# Swapping residues in a minibinder against a DUF177 protein

The target is the DUF177 domain-containing protein from a Bacteroidota bacterium.

Target sequence: MKRLEKYAVRISGLGDGDHDFAFDMDGKFFSFFEHSGIEHGNIHAKVVLEKNKGVMALHFHLTGEVEVECDRCLGSFMNPVDTKHTIFLKTGDTPVEIGDNMIMIGREEHEMDISHLLYEFTVLALPLQRIHPAGREGTSGCDPEMIRKLDEYRSVNKKRGNSPDPRWDTLKDMIEKNR

Starting binder: QPYAERYRVRVYELDDGRLRLDLPLDSARALVRFRDQLRSQGARREFAGPNVLEFRLGDAEVVIEAEQ

The two are predicted to dock like this:
Amino acid sequence: MKRLEKYAVRISGLGDGDHDFAFDMDGKFFSFFEHSGIEHGNIHAKVVLEKNKGVMALHFHLTGEVEVECDRCLGSFMNPVDTKHTIFLKTGDTPVEIGDNMIMIGREEHEMDISHLLYEFTVLALPLQRIHPAGREGTSGCDPEMIRKLDEYRSVNKKRGNSPDPRWDTLKDMIEKNR
Amino acid sequence: QPYAERYRVRVYELDDGRLRLDLPLDSARALVRFRDQLRSQGARREFAGPNVLEFRLGDAEVVIEAEQ
């Protein structure tokens, strides 16, 4: 299945004013984004394309919840999502993103794939540190046996070879490209 | 607001020859892409705090922190 075709907004052939689109994102959608830490979810996205006198903007409102992997214990928990974002659109020669809030789209494009935007806005609505909520009495919501196993594993497996890890080179390249 | 935040990436190599790189990311969505790439390389999240992500990748620790 081509997931990207399902999550697109028409951007040409529309008059001035607001144009409404709606999308539903479920576990199948999130499975496209490998290693996301999102196990399942149900997110409803309202997307409004505003076209007014040469100004184009996409207004996003995402609501629902996702089941996310806990960053501490690797179990999972449900996290609500309610977030809004605005992306300004301009036409140009080459598609490119400019910072967080502007996207240049090609002059001949009639639709814009927003699947990556929807995914990224969902992730940004989650806490930076995704940890089970504390219990009613302030206790950890994480499975304590899992925490002990992870702590034991880390302390026993600190030892490494002297060979450079090839994954380090990939990470260094990615860091340099995100400057 | 997440869009207003700036992020720095610090990379530490565990044991002998600790290595640190400080690289600002220029967008919050770039943070998402960087985090996903770390996880795709087998990095495991280790913890610091609400404004800090810490990962272990092999013998390296990668620290991403919000500046504002």

All structures and outcomes here are computed predictions rather than measurements, so real binding may differ.

## N51V

The binder swap N51V is predicted to weaken binding. The original loop asparagine has no consistent partner on the target, yet with valine the binder cannot be placed reliably. The contacts do not explain why. The starting design remains the current lead.

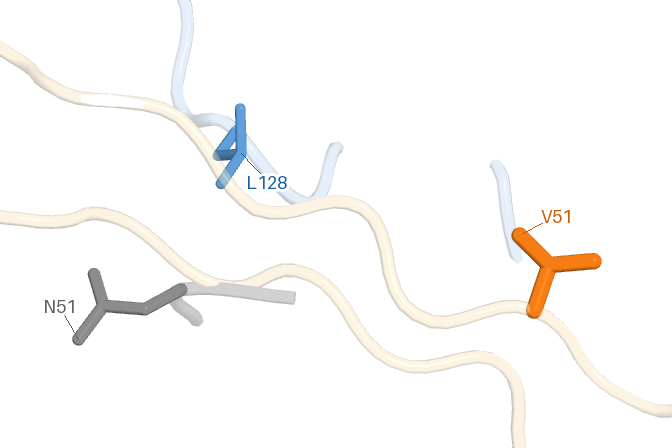
N51V overlaid on the earlier pose near target L128, with the old side chain gray, the new one orange and the target blue. In every panel, a dashed line is a polar contact in that particular model; some don't hold up in repeat predictions, and the text doesn't count them.

## D36I

D36I is inferior by the score and is dropped. In the binder's helix, D36 rests against target Y119 and hydrogen-bonds to it. An isoleucine side chain cannot make that bond, which may be why the mutant's placement is uncertain.

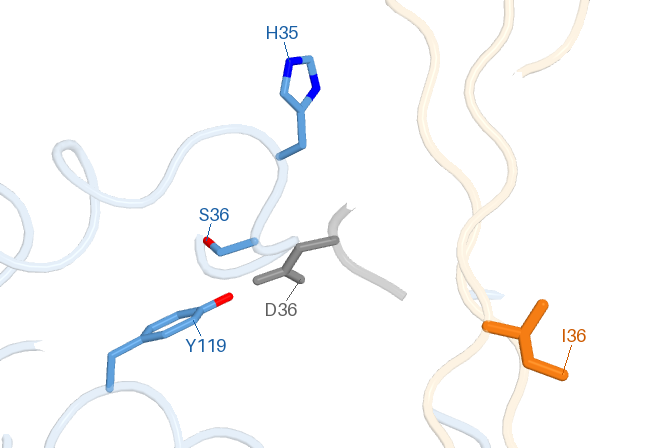
D36I overlaid on the earlier pose, with target H35, S36 and Y119.

## D36Y+L38V

Together, D36Y+L38V are predicted to weaken binding, so neither is kept. Tyrosine puts a bulky ring where aspartate bonded to target Y119, while valine shortens a helix residue that only grazes target L171 and M174. No dependable binding arrangement emerges. Losing D36 is a plausible cause, but the two effects cannot be separated.

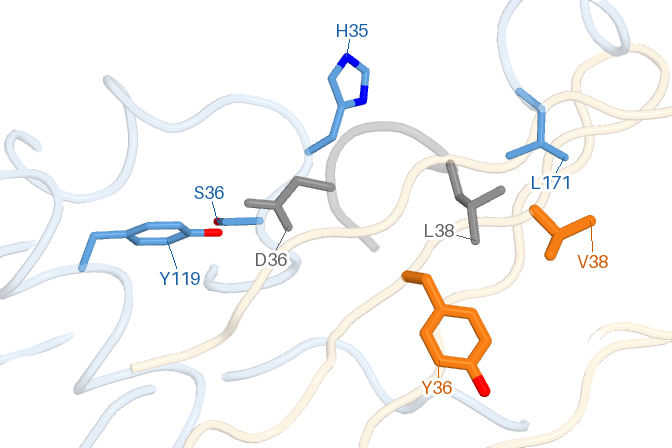
D36Y+L38V overlaid on the earlier pose, with target H35, S36, Y119 and L171.

## R35Q

R35Q is predicted to strengthen binding greatly, and this mutant becomes the current lead. The helix arginine hydrogen-bonds to the backbone of target S36, but also sits near the positive charge of target R130. Neutral glutamine merely brushes target V123, suggesting that relief from repulsion outweighs the lost bond.

The binder also shifts. Its Y3 now meets target L124 and L128, and its E13 reaches target W168. In exchange, binder A28 loses target D100 and L124, and binder R29 leaves target L117. This repositioning may supply part of the gain.

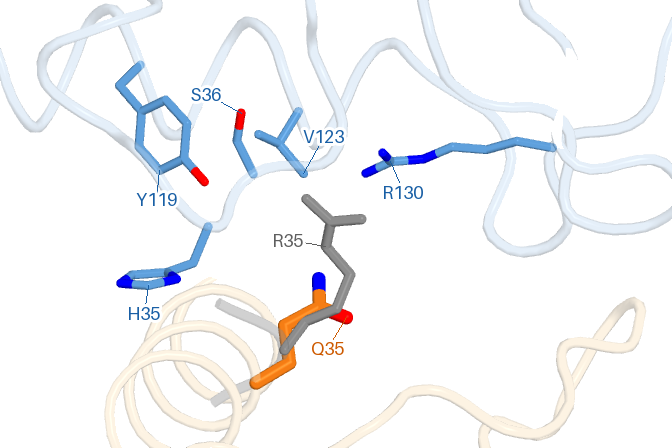
R35Q with target H35, S36, Y119, V123 and R130.

## E13D+D36E

By the score, E13D+D36E is inferior to the current lead, which stays. On the binder's first strand, the shorter D13 retains contact with target W168 and adds a salt bridge to target R167. In the helix, the longer E36 still touches target Y119 but no longer hydrogen-bonds to it. Aspartate's reach may matter more than its charge there, although neither swap is isolated.

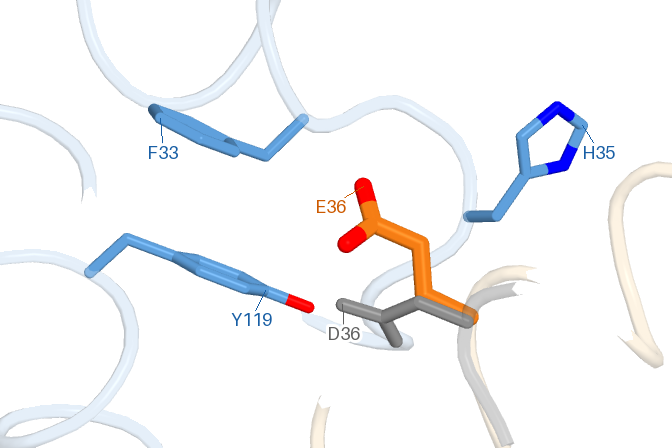
D36E with target F33, H35 and Y119.

## A30T+R33S

The helix pair A30T+R33S is predicted to weaken binding and is set aside. Binder position 30 trades contact with target R179 for contact with target N178, including a hydrogen bond to its backbone. Binder S33 also bonds to N178, but cannot reproduce arginine's salt bridge to target E97. Losing that charge pair may cost more than the small polar side chains return.

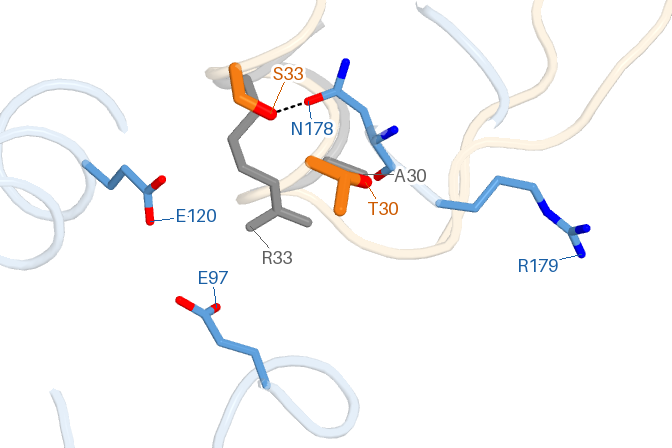
A30T+R33S with target E97, E120, N178 and R179.

## Y3D+R20L

Y3D+R20L is inferior by the score, leaving the current lead unchanged. In the binder's opening loop, Y3 lies against a hydrophobic patch of target V123, L124 and L128. Aspartate gives up the patch and sits near target D100, another negative charge. Both changes look unfavorable. On the binder's second strand, position 20 touches target W168 as either arginine or leucine.

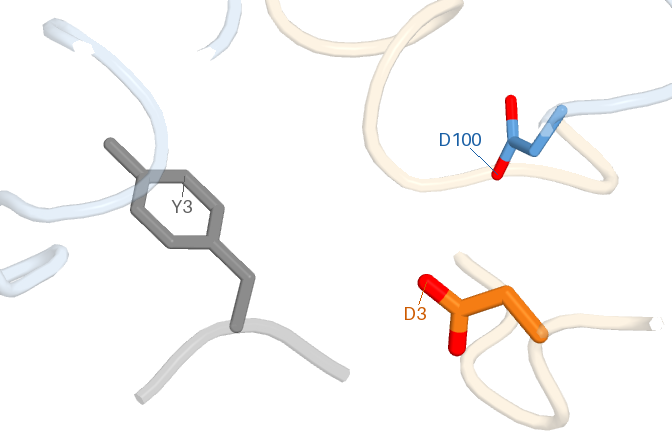
Y3D with target D100, the old binder overlaid on the new pose.

## R20L

Alone, R20L leaves predicted binding about the same and is not adopted. Leucine preserves the contact with target W168, so arginine's charge seems dispensable. Binder L21 gains contact with that tryptophan, while binder E13 and A60 lose it. This points to Y3D as the harmful half of the previous mutant.

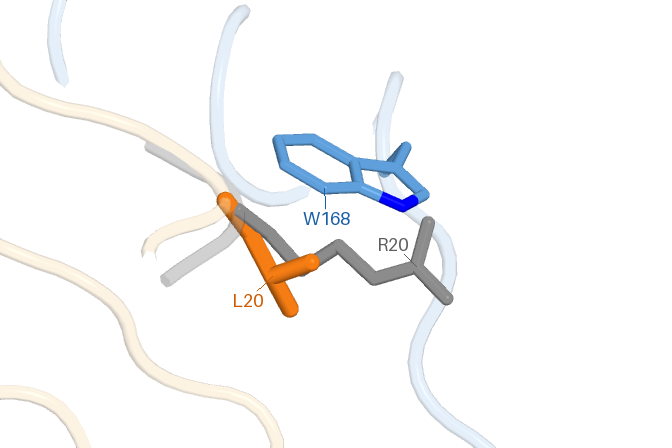
R20L with target W168.

## D15S+R45F

D15S+R45F is predicted to weaken binding greatly and is discarded. Each swap removes a salt bridge from a binder loop: D15 pairs with target R160, and R45 with target D71. R45 also hydrogen-bonds to the backbone of target L128. The mutant has no reliable placement. Although R45, like the earlier R35, lies near target R130, any relief from repulsion apparently fails to cover the combined losses.

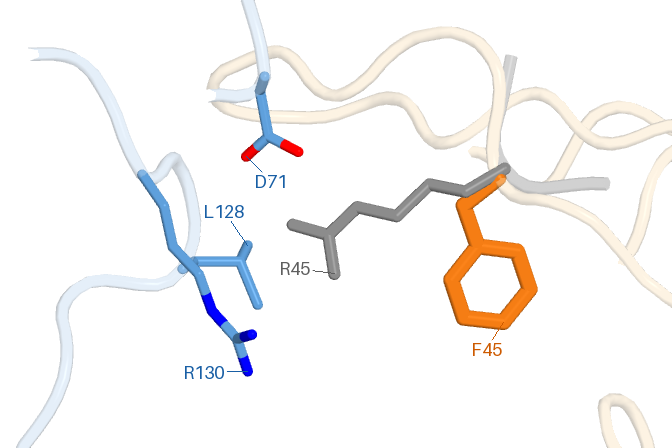
R45F overlaid on the earlier pose, with target D71, L128 and R130.

## D15L+G49S

The loop swaps D15L+G49S are roughly level with the current lead by the score and are not carried forward. Binder L15 still touches target R160 without the salt bridge, and S49 skims target L128 and Q129 as glycine did. That salt bridge therefore looks expendable, which makes R45F the likelier cause of the previous result without proving it.

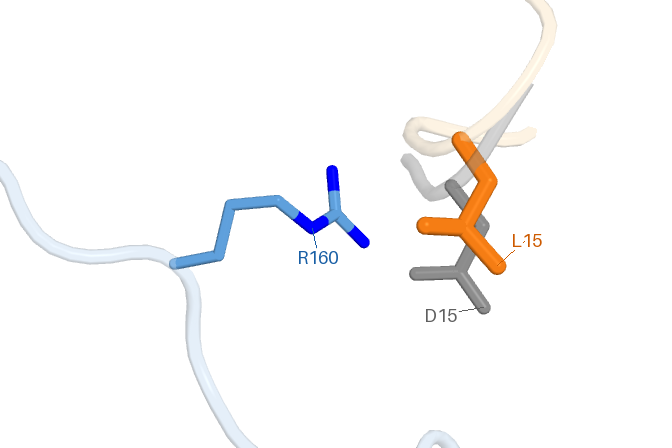
D15L with target R160.

## G49I+D59Y

G49I+D59Y is far inferior by the score, and the current lead stands. Both original loop residues make only glancing contacts: binder G49 with target L128 and Q129, and binder D59 with target G161, S163, P164, P166 and W168. With the larger residues, the binding arrangement becomes uncertain. Crowding or the loss of glycine's backbone freedom could be responsible, and either swap may be at fault.

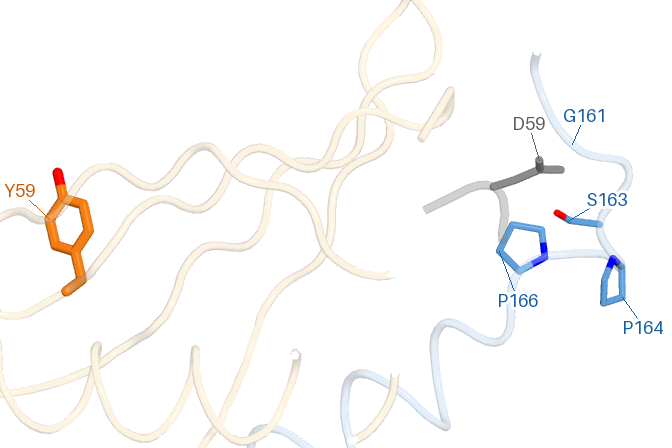
D59Y overlaid on the earlier pose, with target G161, S163, P164 and P166.

## D26F+D59G

D26F+D59G is predicted to strengthen binding, and both loop swaps join R35Q in the current lead. Binder F26 gives up a salt bridge to target R179 but stays against it, as an aromatic ring can against arginine. Binder G59 only brushes target G161, S163 and P166.

Elsewhere, binder A28, R29 and S40 gain contacts with target L124, F121 and H35, respectively, while others disappear, including binder L23 with target K172. A better-seated helix may explain the gain, but neither swap can be credited alone.

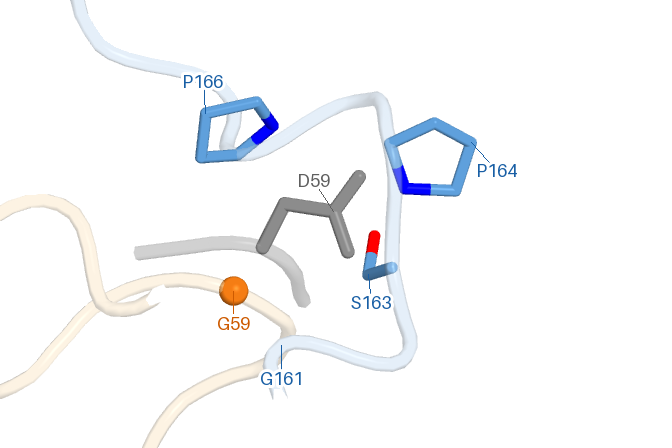
D59G with target G161, S163, P164 and P166.

## Y3N+A60V

With Y3N+A60V, binding is predicted to weaken sharply, so both are rejected. Asparagine finds no lasting contact where binder Y3 covered target V123, L124 and L128. The backbone hydrogen bond between binder Q1 and target L128 also disappears. On the binder's fourth strand, V60 keeps target W168 and adds P166. Uncovering the hydrophobic patch probably hurts, though valine may contribute to the size of the drop.

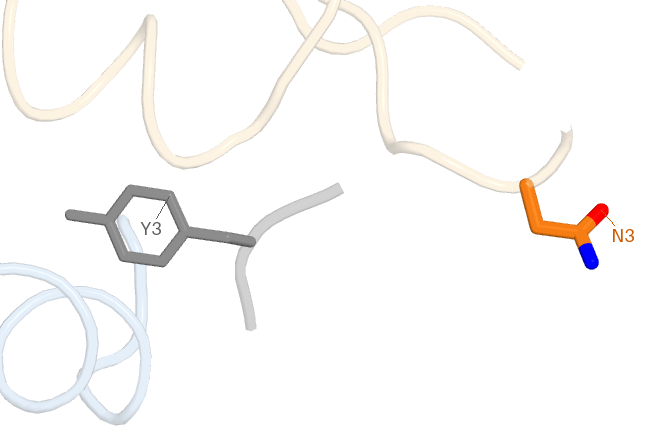
Y3N with the old binder overlaid on the new pose and no target residue near enough to draw.

## Y3I

The single swap Y3I is inferior by the score and is not kept. Isoleucine is hydrophobic, yet it holds none of tyrosine's contacts with target V123, L124 and L128. Binder Q1 again loses its bond to target L128, and binder F47 leaves target D71. A short, branched side chain may simply lack the reach.

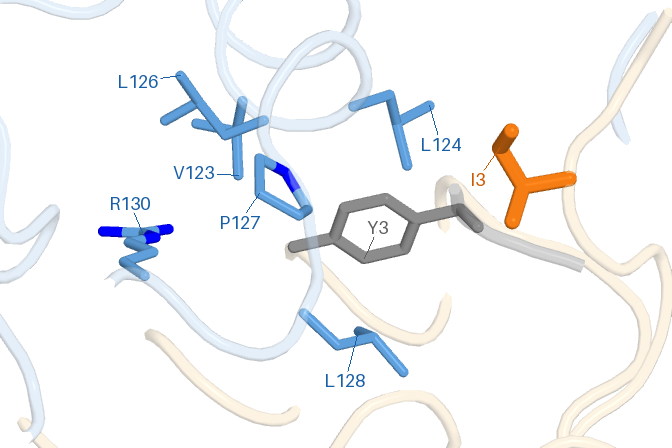
Y3I with target V123, L124, L126, P127, L128 and R130.

## Y3M

Y3M is predicted to weaken binding, so tyrosine stays. Flexible methionine reaches target L124 but misses V123 and L128. Binder Y7 picks up contact with target L128, yet the backbone bond from binder Q1 is lost once more. The patch seems to favor the breadth of a ring, although no other aromatic residue is tested here.

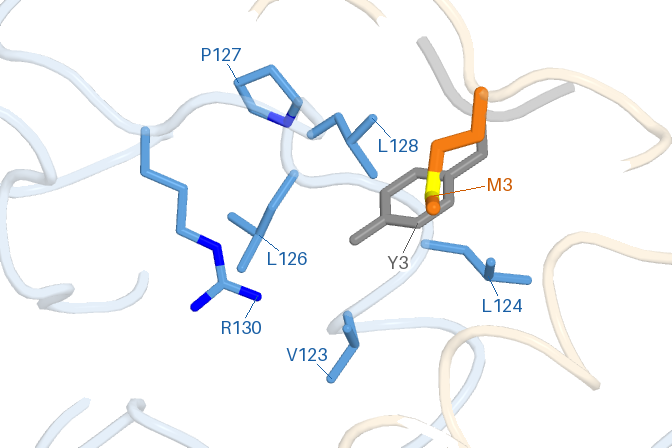
Y3M with target V123, L124, L126, P127, L128 and R130.

## What this target wants from a binder

The best design overall carries D26F+R35Q+D59G. It is far superior to the start by the score, and its interface is predicted with confidence.

Final binder: QPYAERYRVRVYELDDGRLRLDLPLFSARALVRFQDQLRSQGARREFAGPNVLEFRLGGAEVVIEAEQ

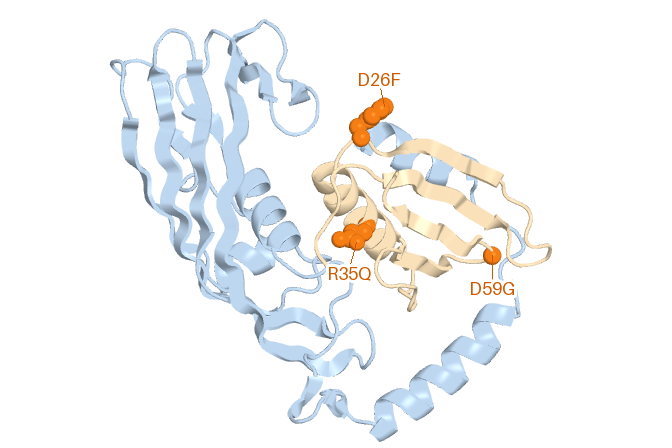
The final complex, with the target pale blue, the binder pale orange and the side chains that differ from the start as orange spheres.

The predictions favor a binder that covers the target's hydrophobic surfaces. Tyrosine at binder position 3 spans target V123, L124 and L128, helped by binder A28, V32 and L53. Binder strand residues, including V11, L21 and L23, cover target W168, L171 and I175.

Around these patches, the favored design keeps specific polar partners: binder R29 and R33 for target E97 and E120, D36 for target Y119, and R45 for target D71. Support for R29 comes only from modelled contacts, and for R33 and R45 from paired swaps. Neutral glutamine is preferred at binder position 35, and F26 with G59 is favored as a pair. Positions 15 and 20 appear to tolerate leucine.

The predictions argue against arginine at binder position 35 beside target R130, against small or aliphatic replacements for Y3, and against replacing D36. They also discourage adding bulk at binder positions 49 and 59 together.